Editing a minibinder against a Streptomyces pectate lyase domain protein

The starting design is a 91-residue helical minibinder that lays its first and fourth helices across a patch of its target made mostly of loops. That target is the Rhamnogalacturonase A/B/Epimerase-like pectate lyase domain-containing protein from Streptomyces sp. I6.

The target sequence, possibly a single domain of the protein: MLGRETAMASSYWFNVMDYGATGNGSTDDTTAIQTAINAVPASGGTVVFPAGTYKISSALVVRSNLILQGVSDGSAVISQSSTTANGLSGSDITRLTIQDLRIQGPASGSGKGIVLTRTSNPATVSLAFARLTVRHFGGTGIDLSNPIVSTFDSVTSANNGNHGWDIRGVSGEPPGPAAPSSPATRTPSPTRDSASTPWPTAPSSAAPRTTAASATR

The starting binder: DNDEVADIVRKLLRQVSRAMSSAGYSSEPLVLKFARLVEGDASLAELIEFLEEVLEVLKEVAEEVEDPRAIKMMIKQTEALIKWIRFEQKQ

Predicted structure:
Amino acid sequence: MLGRETAMASSYWFNVMDYGATGNGSTDDTTAIQTAINAVPASGGTVVFPAGTYKISSALVVRSNLILQGVSDGSAVISQSSTTANGLSGSDITRLTIQDLRIQGPASGSGKGIVLTRTSNPATVSLAFARLTVRHFGGTGIDLSNPIVSTFDSVTSANNGNHGWDIRGVSGEPPGPAAPSSPATRTPSPTRDSASTPWPTAPSSAAPRTTAASATR
Amino acid sequence: DNDEVADIVRKLLRQVSRAMSSAGYSSEPLVLKFARLVEGDASLAELIEFLEEVLEVLKEVAEEVEDPRAIKMMIKQTEALIKWIRFEQKQ
Repeated sequence: MLGRETAMASSYWFNVMDYGATGNGSTDDTTAIQTAINAVPASGGTVVFPAGTYKISSALVVRSNLILQGVSDGSAVISQSSTTANGLSGSDITRLTIQDLRIQGPASGSGKGIVLTRTSNPATVSLAFARLTVRHFGGTGIDLSNPIVSTFDSVTSANNGNHGWDIRGVSGEPPGPAAPSSPATRTPSPTRDSASTPWPTAPSSAAPRTTAASATR
Repeated sequence: DNDEVADIVRKLLRQVSRAMSSAGYSSEPLVLKFARLVEGDASLAELIEFLEEVLEVLKEVAEEVEDPRAIKMMIKQTEALIKWIRFEQKQ
């Protein structure tokens, strides 16, 4: 057998602490975390965030074929200190997983939580966000360009300044039931900060019924 | 590569199947056809052809259901995935 089992275990896991991140909430961990992300091979890999608060001062640039894996929402926190930088930014993304993490901003300014844009790709394909909170950004919490074939499980966008979610393009309806009313801070945003239901699914139906021939043939 | 695209098509088909099932329709013929395509190492062109068939079925279902919103969203996603696969072919 190939060394695949060993190579998979060691080659595809990138602990941010091994790249110099401290997780102490005070030291600027931007470069360490970005180096871990950049070390992931083109074929993919997982960047792991142990428990801690990872202060950053510029947007972390994500890429395709990437898993960001925290310990848990609330215990692994990426904390953007800049009032103008985003938390995470990416362009032309295919296959990105973000799970068991919290991403928070400085509670003011204009930066957005997660921003995925497109320059040449016709869609953002195969996102999987799970058990993820994005909060306290002065701008939009989660801003996605034409996401398709994506799942959102227990994703909260809360207490962000503009919108909780901004989904643009052909699949523009975000998952999740309620846009959060902002607290008394003001202009209520028509945001959706909880995504207990994944990306648009058929409504639950009563009993199945005999369907038209074209659907069942 | 083709395996990577086929995995994405499989994910879309799962979402299509859930939407159809919730609307009271079976997606089994599409699921069986996809299984045969994967067994035969389908090309990107064959995957696009399959997605065009999915699109036709979804359009028929959307005309029959009382609330077509979920089915129409799957139509839009299927169209976008076809565009994305065609974009990948050119790369």

On the binder's helix 1, Ile8, Lys11 and Leu12 gather around target Val149, while Glu4 forms a salt bridge with target Arg95. On helix 4, Gln77, Ala80 and Leu81 cover target Ile148, and Trp84 and Phe87 lie against the loop around target Pro122.

All structures and binding changes here come from computer prediction, with nothing measured in a lab. Each mutant is made from, and compared with, the best design so far, called the template.

What happens when binder Glu56 becomes Ala? Predicted binding stays about the same. Neither side chain at this helix 3 position keeps a steady hold on the target. The binder shifts and its Ser26 leaves target Thr216, at no apparent cost.

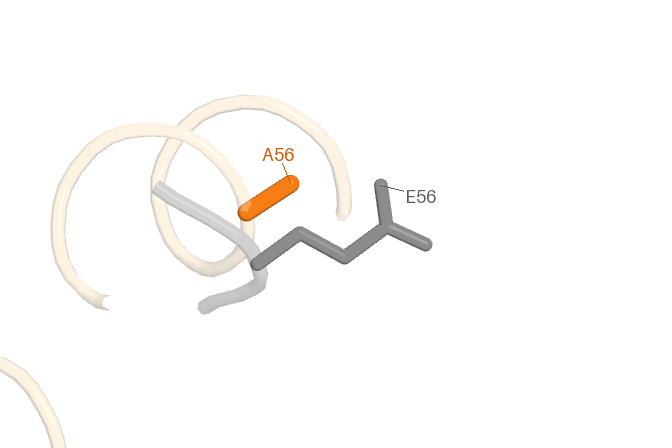
Glu56 to Ala, with the old side chain gray and the new one orange; target residues, blue in close-ups, are too distant to appear. In every panel, a dashed line is a polar contact in that particular model; the discussion ignores those that don't recur across predictions.

What about Arg18 to Lys, Ser26 to Val and Ala80 to Val together? The prediction is level, although the binder sits differently. On helix 4, Val80 keeps the contact with target Ile148 and adds Val170, while loop residue 26 lets go of target Thr216. Position 18, on helix 1, has no steady partner either way. The template stays.

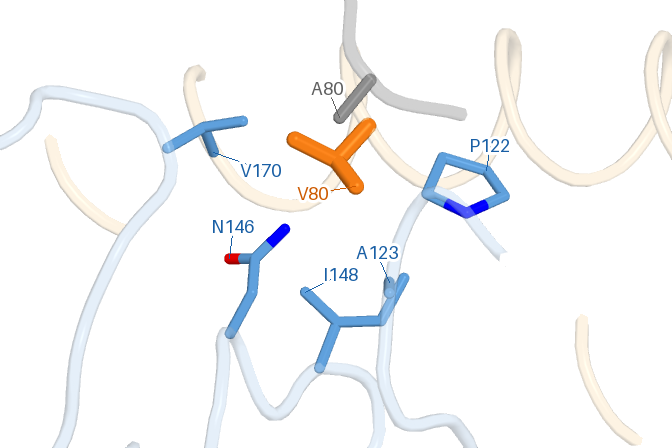
Ala80 to Val, with target Pro122, Ile148 and Val170.

How does a mutant with Tyr25 to Leu, Ser26 to Thr and Phe87 to Thr fare? It suffers a large predicted loss and cannot be placed reliably on the target. In the template, loop residues Tyr25 and Ser26 graze target Ala215 and rest on Thr216, respectively, while Phe87 covers target Ser120, Asn121 and Pro122. Trading that broad ring for a small threonine is a plausible cause, but the edits are not separated.

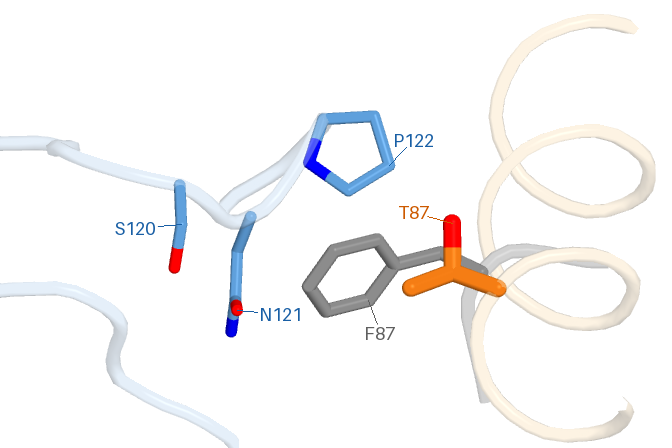
Phe87 to Thr, laid onto the template's pose beside target Ser120, Asn121 and Pro122.

What does Gln15 to Arg do on helix 1? It brings a predicted loss. Both side chains hydrogen-bond to the backbone of target Ser150, so the contacts do not explain the result. The binder does shift, perhaps to accommodate the longer, charged arginine.

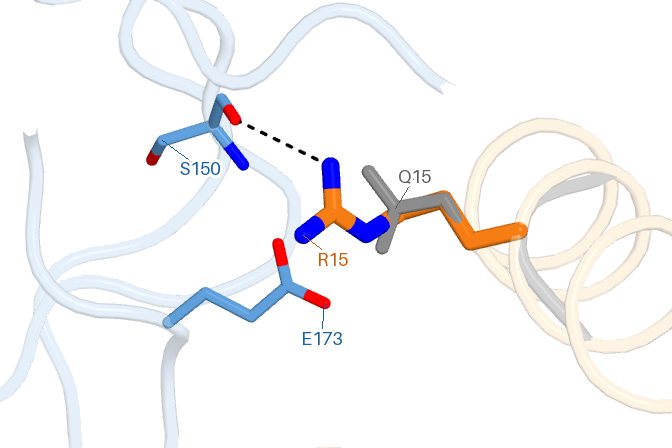
Gln15 to Arg near target Ser150 and Glu173, with the old binder laid onto the new pose.

And Tyr25 to Arg, in the loop after helix 1? There is no real predicted change. The tyrosine's faint touch on target Ala215 disappears, arginine finds no lasting partner, and binder Ser26 again leaves target Thr216. These loop contacts appear dispensable.

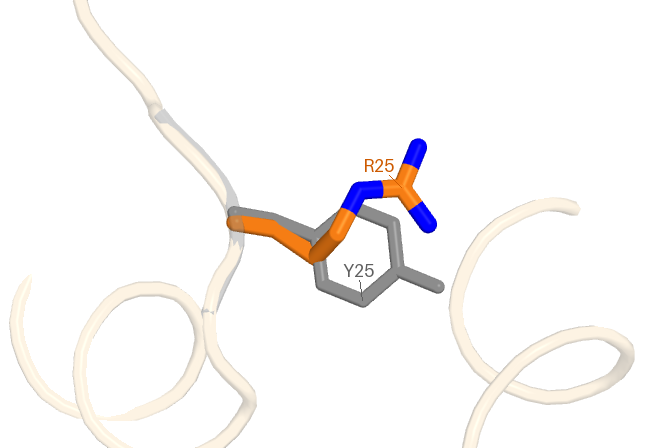
Tyr25 to Arg, with the old binder laid onto the new pose and no target residue near enough to draw.

What comes of combining Leu12 to Asp, Ser22 to Asp and Val57 to Pro? A large predicted loss follows, with the binder in a different pose. On helix 1, Leu12's hydrophobic contact with target Val149 gives way to a salt bridge from Asp12 to target Arg95. Residue 22, which only brushed target Ala202, now hydrogen-bonds to target Ser43. Position 57 has no steady contact before or after, but proline may disrupt helix 3. That, or placing a charge where leucine met valine, could outweigh the new polar contacts.

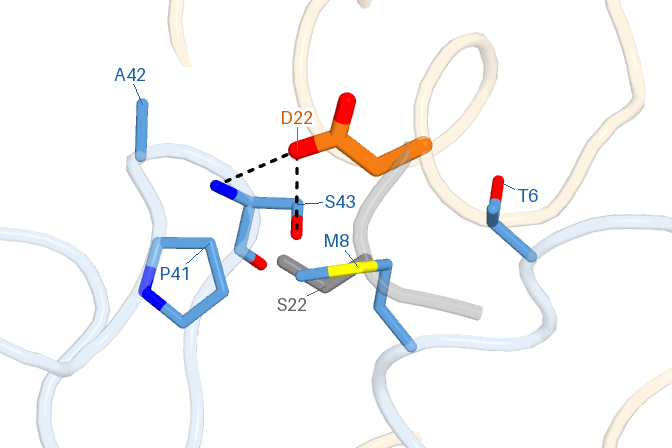
Ser22 to Asp near target Pro41, Ala42 and Ser43, with the old binder laid onto the new pose.

Where do Tyr25 to Leu, Pro29 to Leu and Glu60 to Tyr lead? They lead to a predicted loss. Light touches from Tyr25 to target Ala215 and from Pro29, on helix 2, to target Thr216 vanish, as does binder Ser26's contact. Position 60, on helix 3, gains no partner. Similar contacts were shed harmlessly before, so they explain little here.

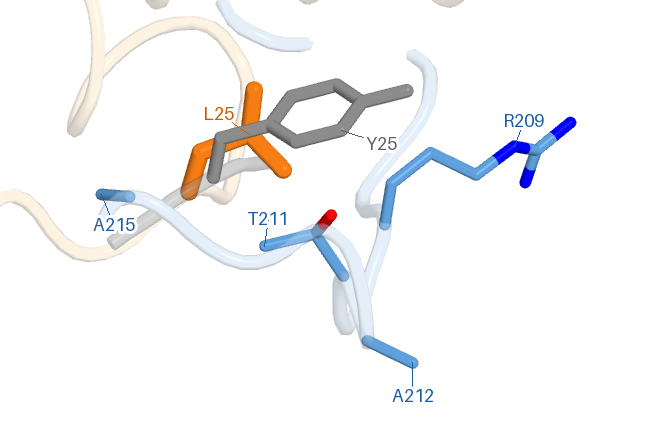
Tyr25 to Leu, with target Arg209, Thr211, Ala212 and Ala215.

What if Met73 on helix 4 becomes Phe? This gives a predicted gain, and the mutant becomes the template. Methionine lay against target Ser171, whereas phenylalanine meets Glu173 and Trp199, whose aromatic surface probably suits another ring. As the binder shifts, its Lys11 gains a hydrogen bond to the backbone of target Leu127, Leu81 reaches target Val149, and Arg18 meets target Pro203. Binder Glu4's salt bridge and Ser26's contact are lost. The single edit earns the credit, though it may act partly through this wider reseating.

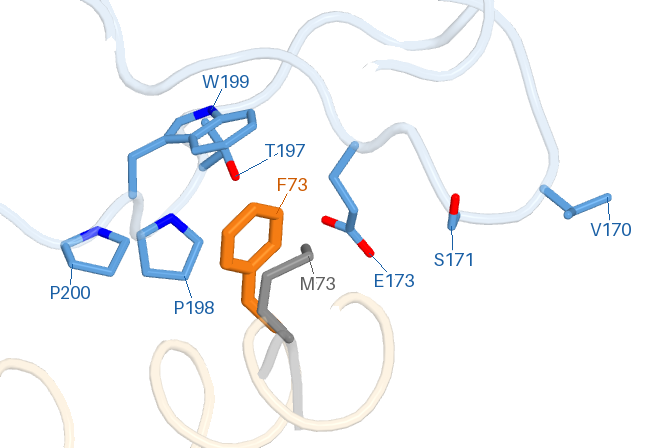
Met73 to Phe, with target Ser171, Glu173, Trp199 and Pro200.

How does this template respond to Glu4 to Met, Gln15 to Leu and Phe87 to Trp? The result is a predicted gain, and all three edits are carried forward. Met4 still lies along target Arg95, which now forms a salt bridge with binder Asp7. Leu15 trades the hydrogen bond to target Ser150 for hydrophobic contact with Val149, and Trp87 brings a larger ring to target Ser120, Asn121 and Pro122. Binder Arg18 and Tyr25 leave target Pro203 and Thr211, respectively. Better nonpolar coverage is a reasonable explanation, though no edit can be singled out.

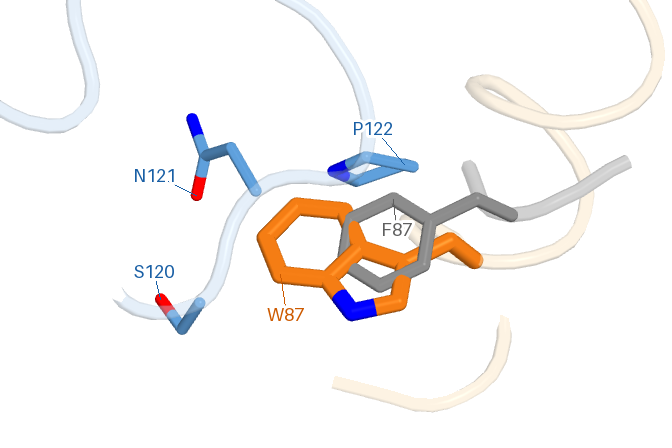
Phe87 to Trp, with target Ser120, Asn121 and Pro122.

What is the effect of Arg18 to Ile? Predicted binding holds steady, and the edit is not kept. Arginine rests against target Ala202, and isoleucine, after a shift, against Ala215. One small contact seems to be worth about as much as the other.

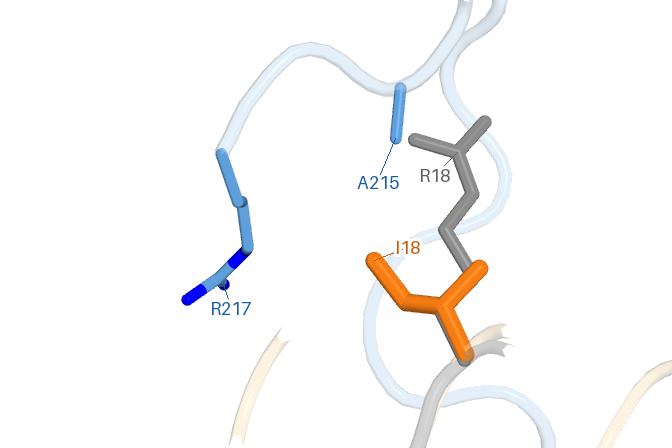
Arg18 to Ile near target Ala215 and Arg217, with the old binder laid onto the new pose.

How about Arg69 to Tyr on helix 4? Neither a gain nor a loss is predicted. Arginine has no steady partner, while tyrosine settles against target Pro177 and Pro200. Aromatic rings often pair well with prolines, but here the added contact brings no evident benefit, and the template keeps Arg69.

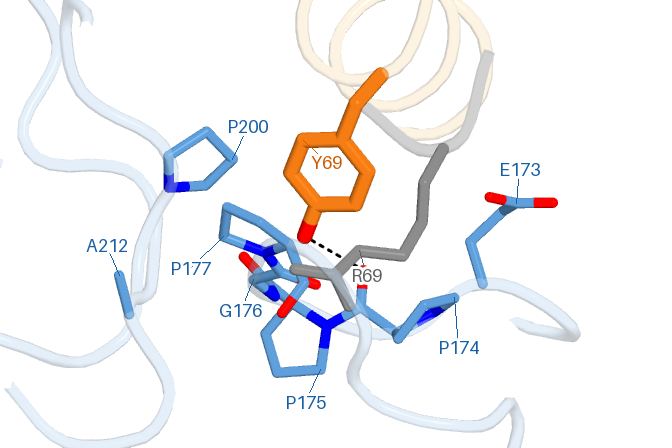
Arg69 to Tyr, with target Pro175, Pro177 and Pro200.

What do Arg18 to Tyr, Arg69 to Val and Leu81 to His do together? They produce a large predicted loss, leaving no trustworthy pose. In the template, Arg18 meets target Ala202, Arg69 is unengaged, and Leu81 sits against target Ile148 and Val149. Since positions 18 and 69 have tolerated other edits, suspicion falls on a polar histidine facing that hydrophobic pair, though it is not tested alone.

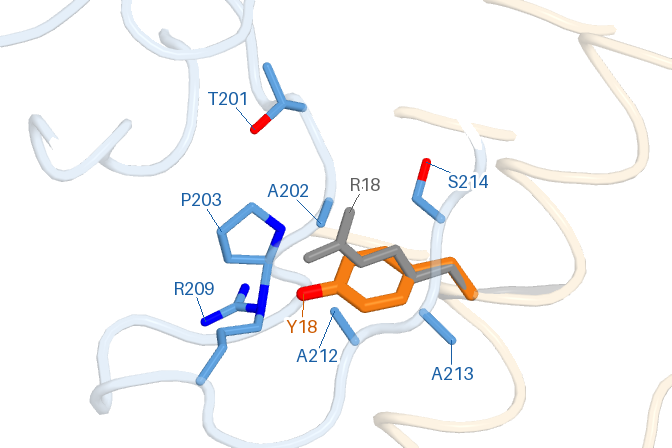
Arg18 to Tyr, laid onto the template's pose near target Thr201, Ala202 and Pro203.

And Arg18 to Lys by itself? The prediction is essentially unchanged. Lysine keeps the positive charge but loses steady contact with target Ala202, which suggests that this contact contributes little.

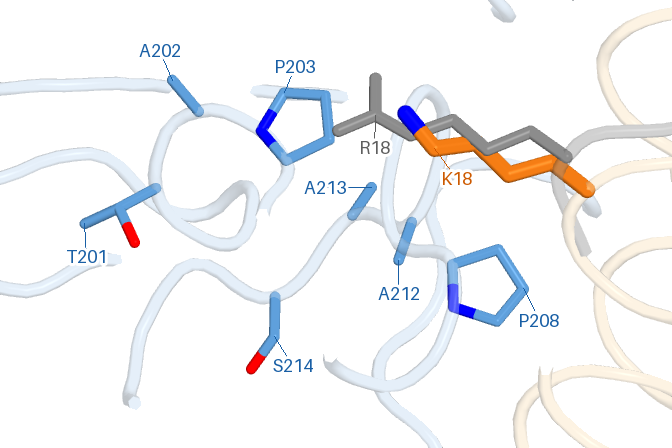
Arg18 to Lys, with target Thr201, Ala202 and Pro203.

What follows from Lys76 to Arg on helix 4? The mutant is predicted to bind about as well as the template. Lysine has no lasting contact and arginine only skims target Val170. Binder Trp87 slips off target Ser120 as the pose adjusts, and the edit is left behind.

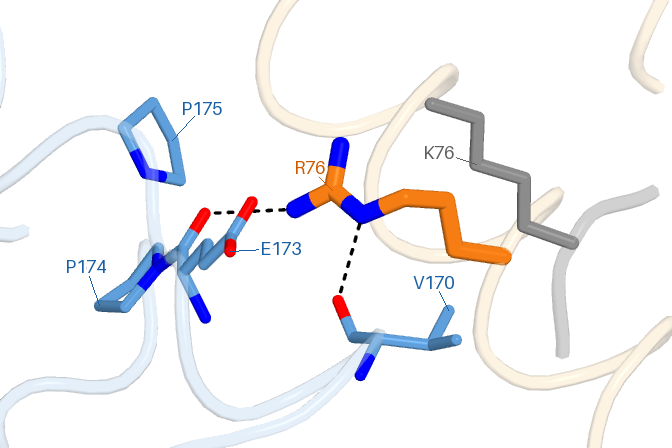
Lys76 to Arg, with target Val170, Glu173, Pro174 and Pro175.

What happens with Asp67 to Asn, in the loop before helix 4? It is a predicted tie. The binder shifts, but neither residue engages the target steadily, so the removed charge probably matters little to the interface.

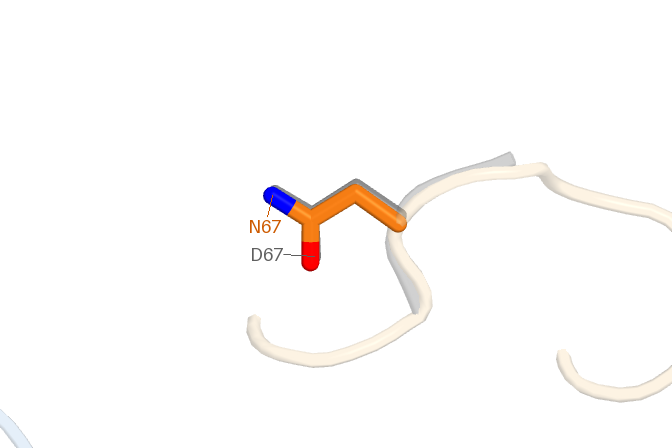
Asp67 to Asn, with the old binder laid onto the new pose and no target residue within drawing range.

How does Ala70 to Glu on helix 4 fare? Predicted binding again stays level. Alanine has no steady contact, and glutamate just grazes target Pro175 and Ala202. Binder Phe73 also picks up target Pro174 and Pro175, without enough effect to replace the template.

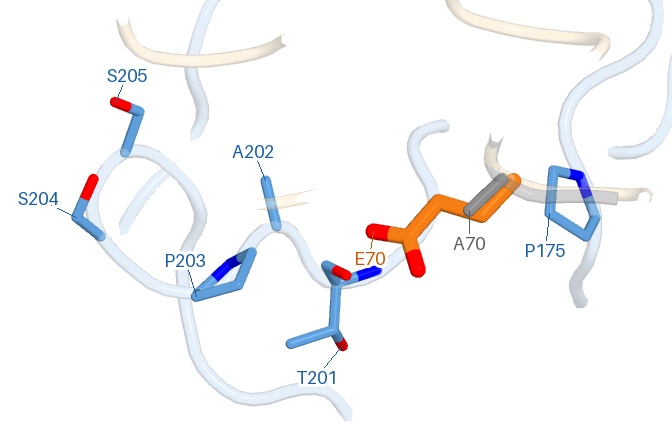
Ala70 to Glu, with target Pro175, Ala202 and Pro203.

The best design overall therefore carries Glu4 to Met, Gln15 to Leu, Met73 to Phe and Phe87 to Trp. It shows a large predicted gain over the start, and its interface is modelled with confidence.

Its sequence: DNDMVADIVRKLLRLVSRAMSSAGYSSEPLVLKFARLVEGDASLAELIEFLEEVLEVLKEVAEEVEDPRAIKFMIKQTEALIKWIRWEQKQ

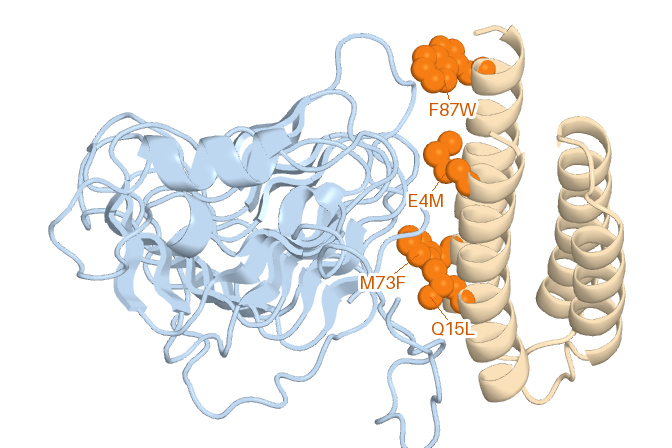
The whole final complex, with the target pale blue, the binder pale orange and side chains that differ from the start as orange spheres.

The predictions favor a binder that covers target Ile148 and Val149 with nonpolar side chains: Ile8, Leu12 and Leu15 from helix 1, and Ala80 and Leu81 from helix 4. Aromatic residues flank that center. Phe73, the only edit to give a predicted gain alone, ends up against target Trp199 and Pro200. Trp84 covers target Thr94, Pro122 and Val125, and Trp87 lies along target Ser120 to Pro122.

Polar side chains in the favored design have specific partners. Binder Lys11 hydrogen-bonds to target Ser126 and the backbones of Leu127 and Val149, binder Gln77 also bonds to that Val149 backbone, and binder Asp7 pairs with target Arg95, with Met4 alongside. Single edits at binder positions 18, 25, 56, 67, 69, 70 and 76 make little predicted difference, even when they add contacts.

The predictions argue against arginine at binder position 15. Less certainly, because these edits came in groups, they also argue against charged or polar residues at 12 and 81, a small side chain at 87, proline within helix 3, and the combination of Leu25, Leu29 and Tyr60. What they favor is a hydrophobic center kept intact, with large rings on both sides of it.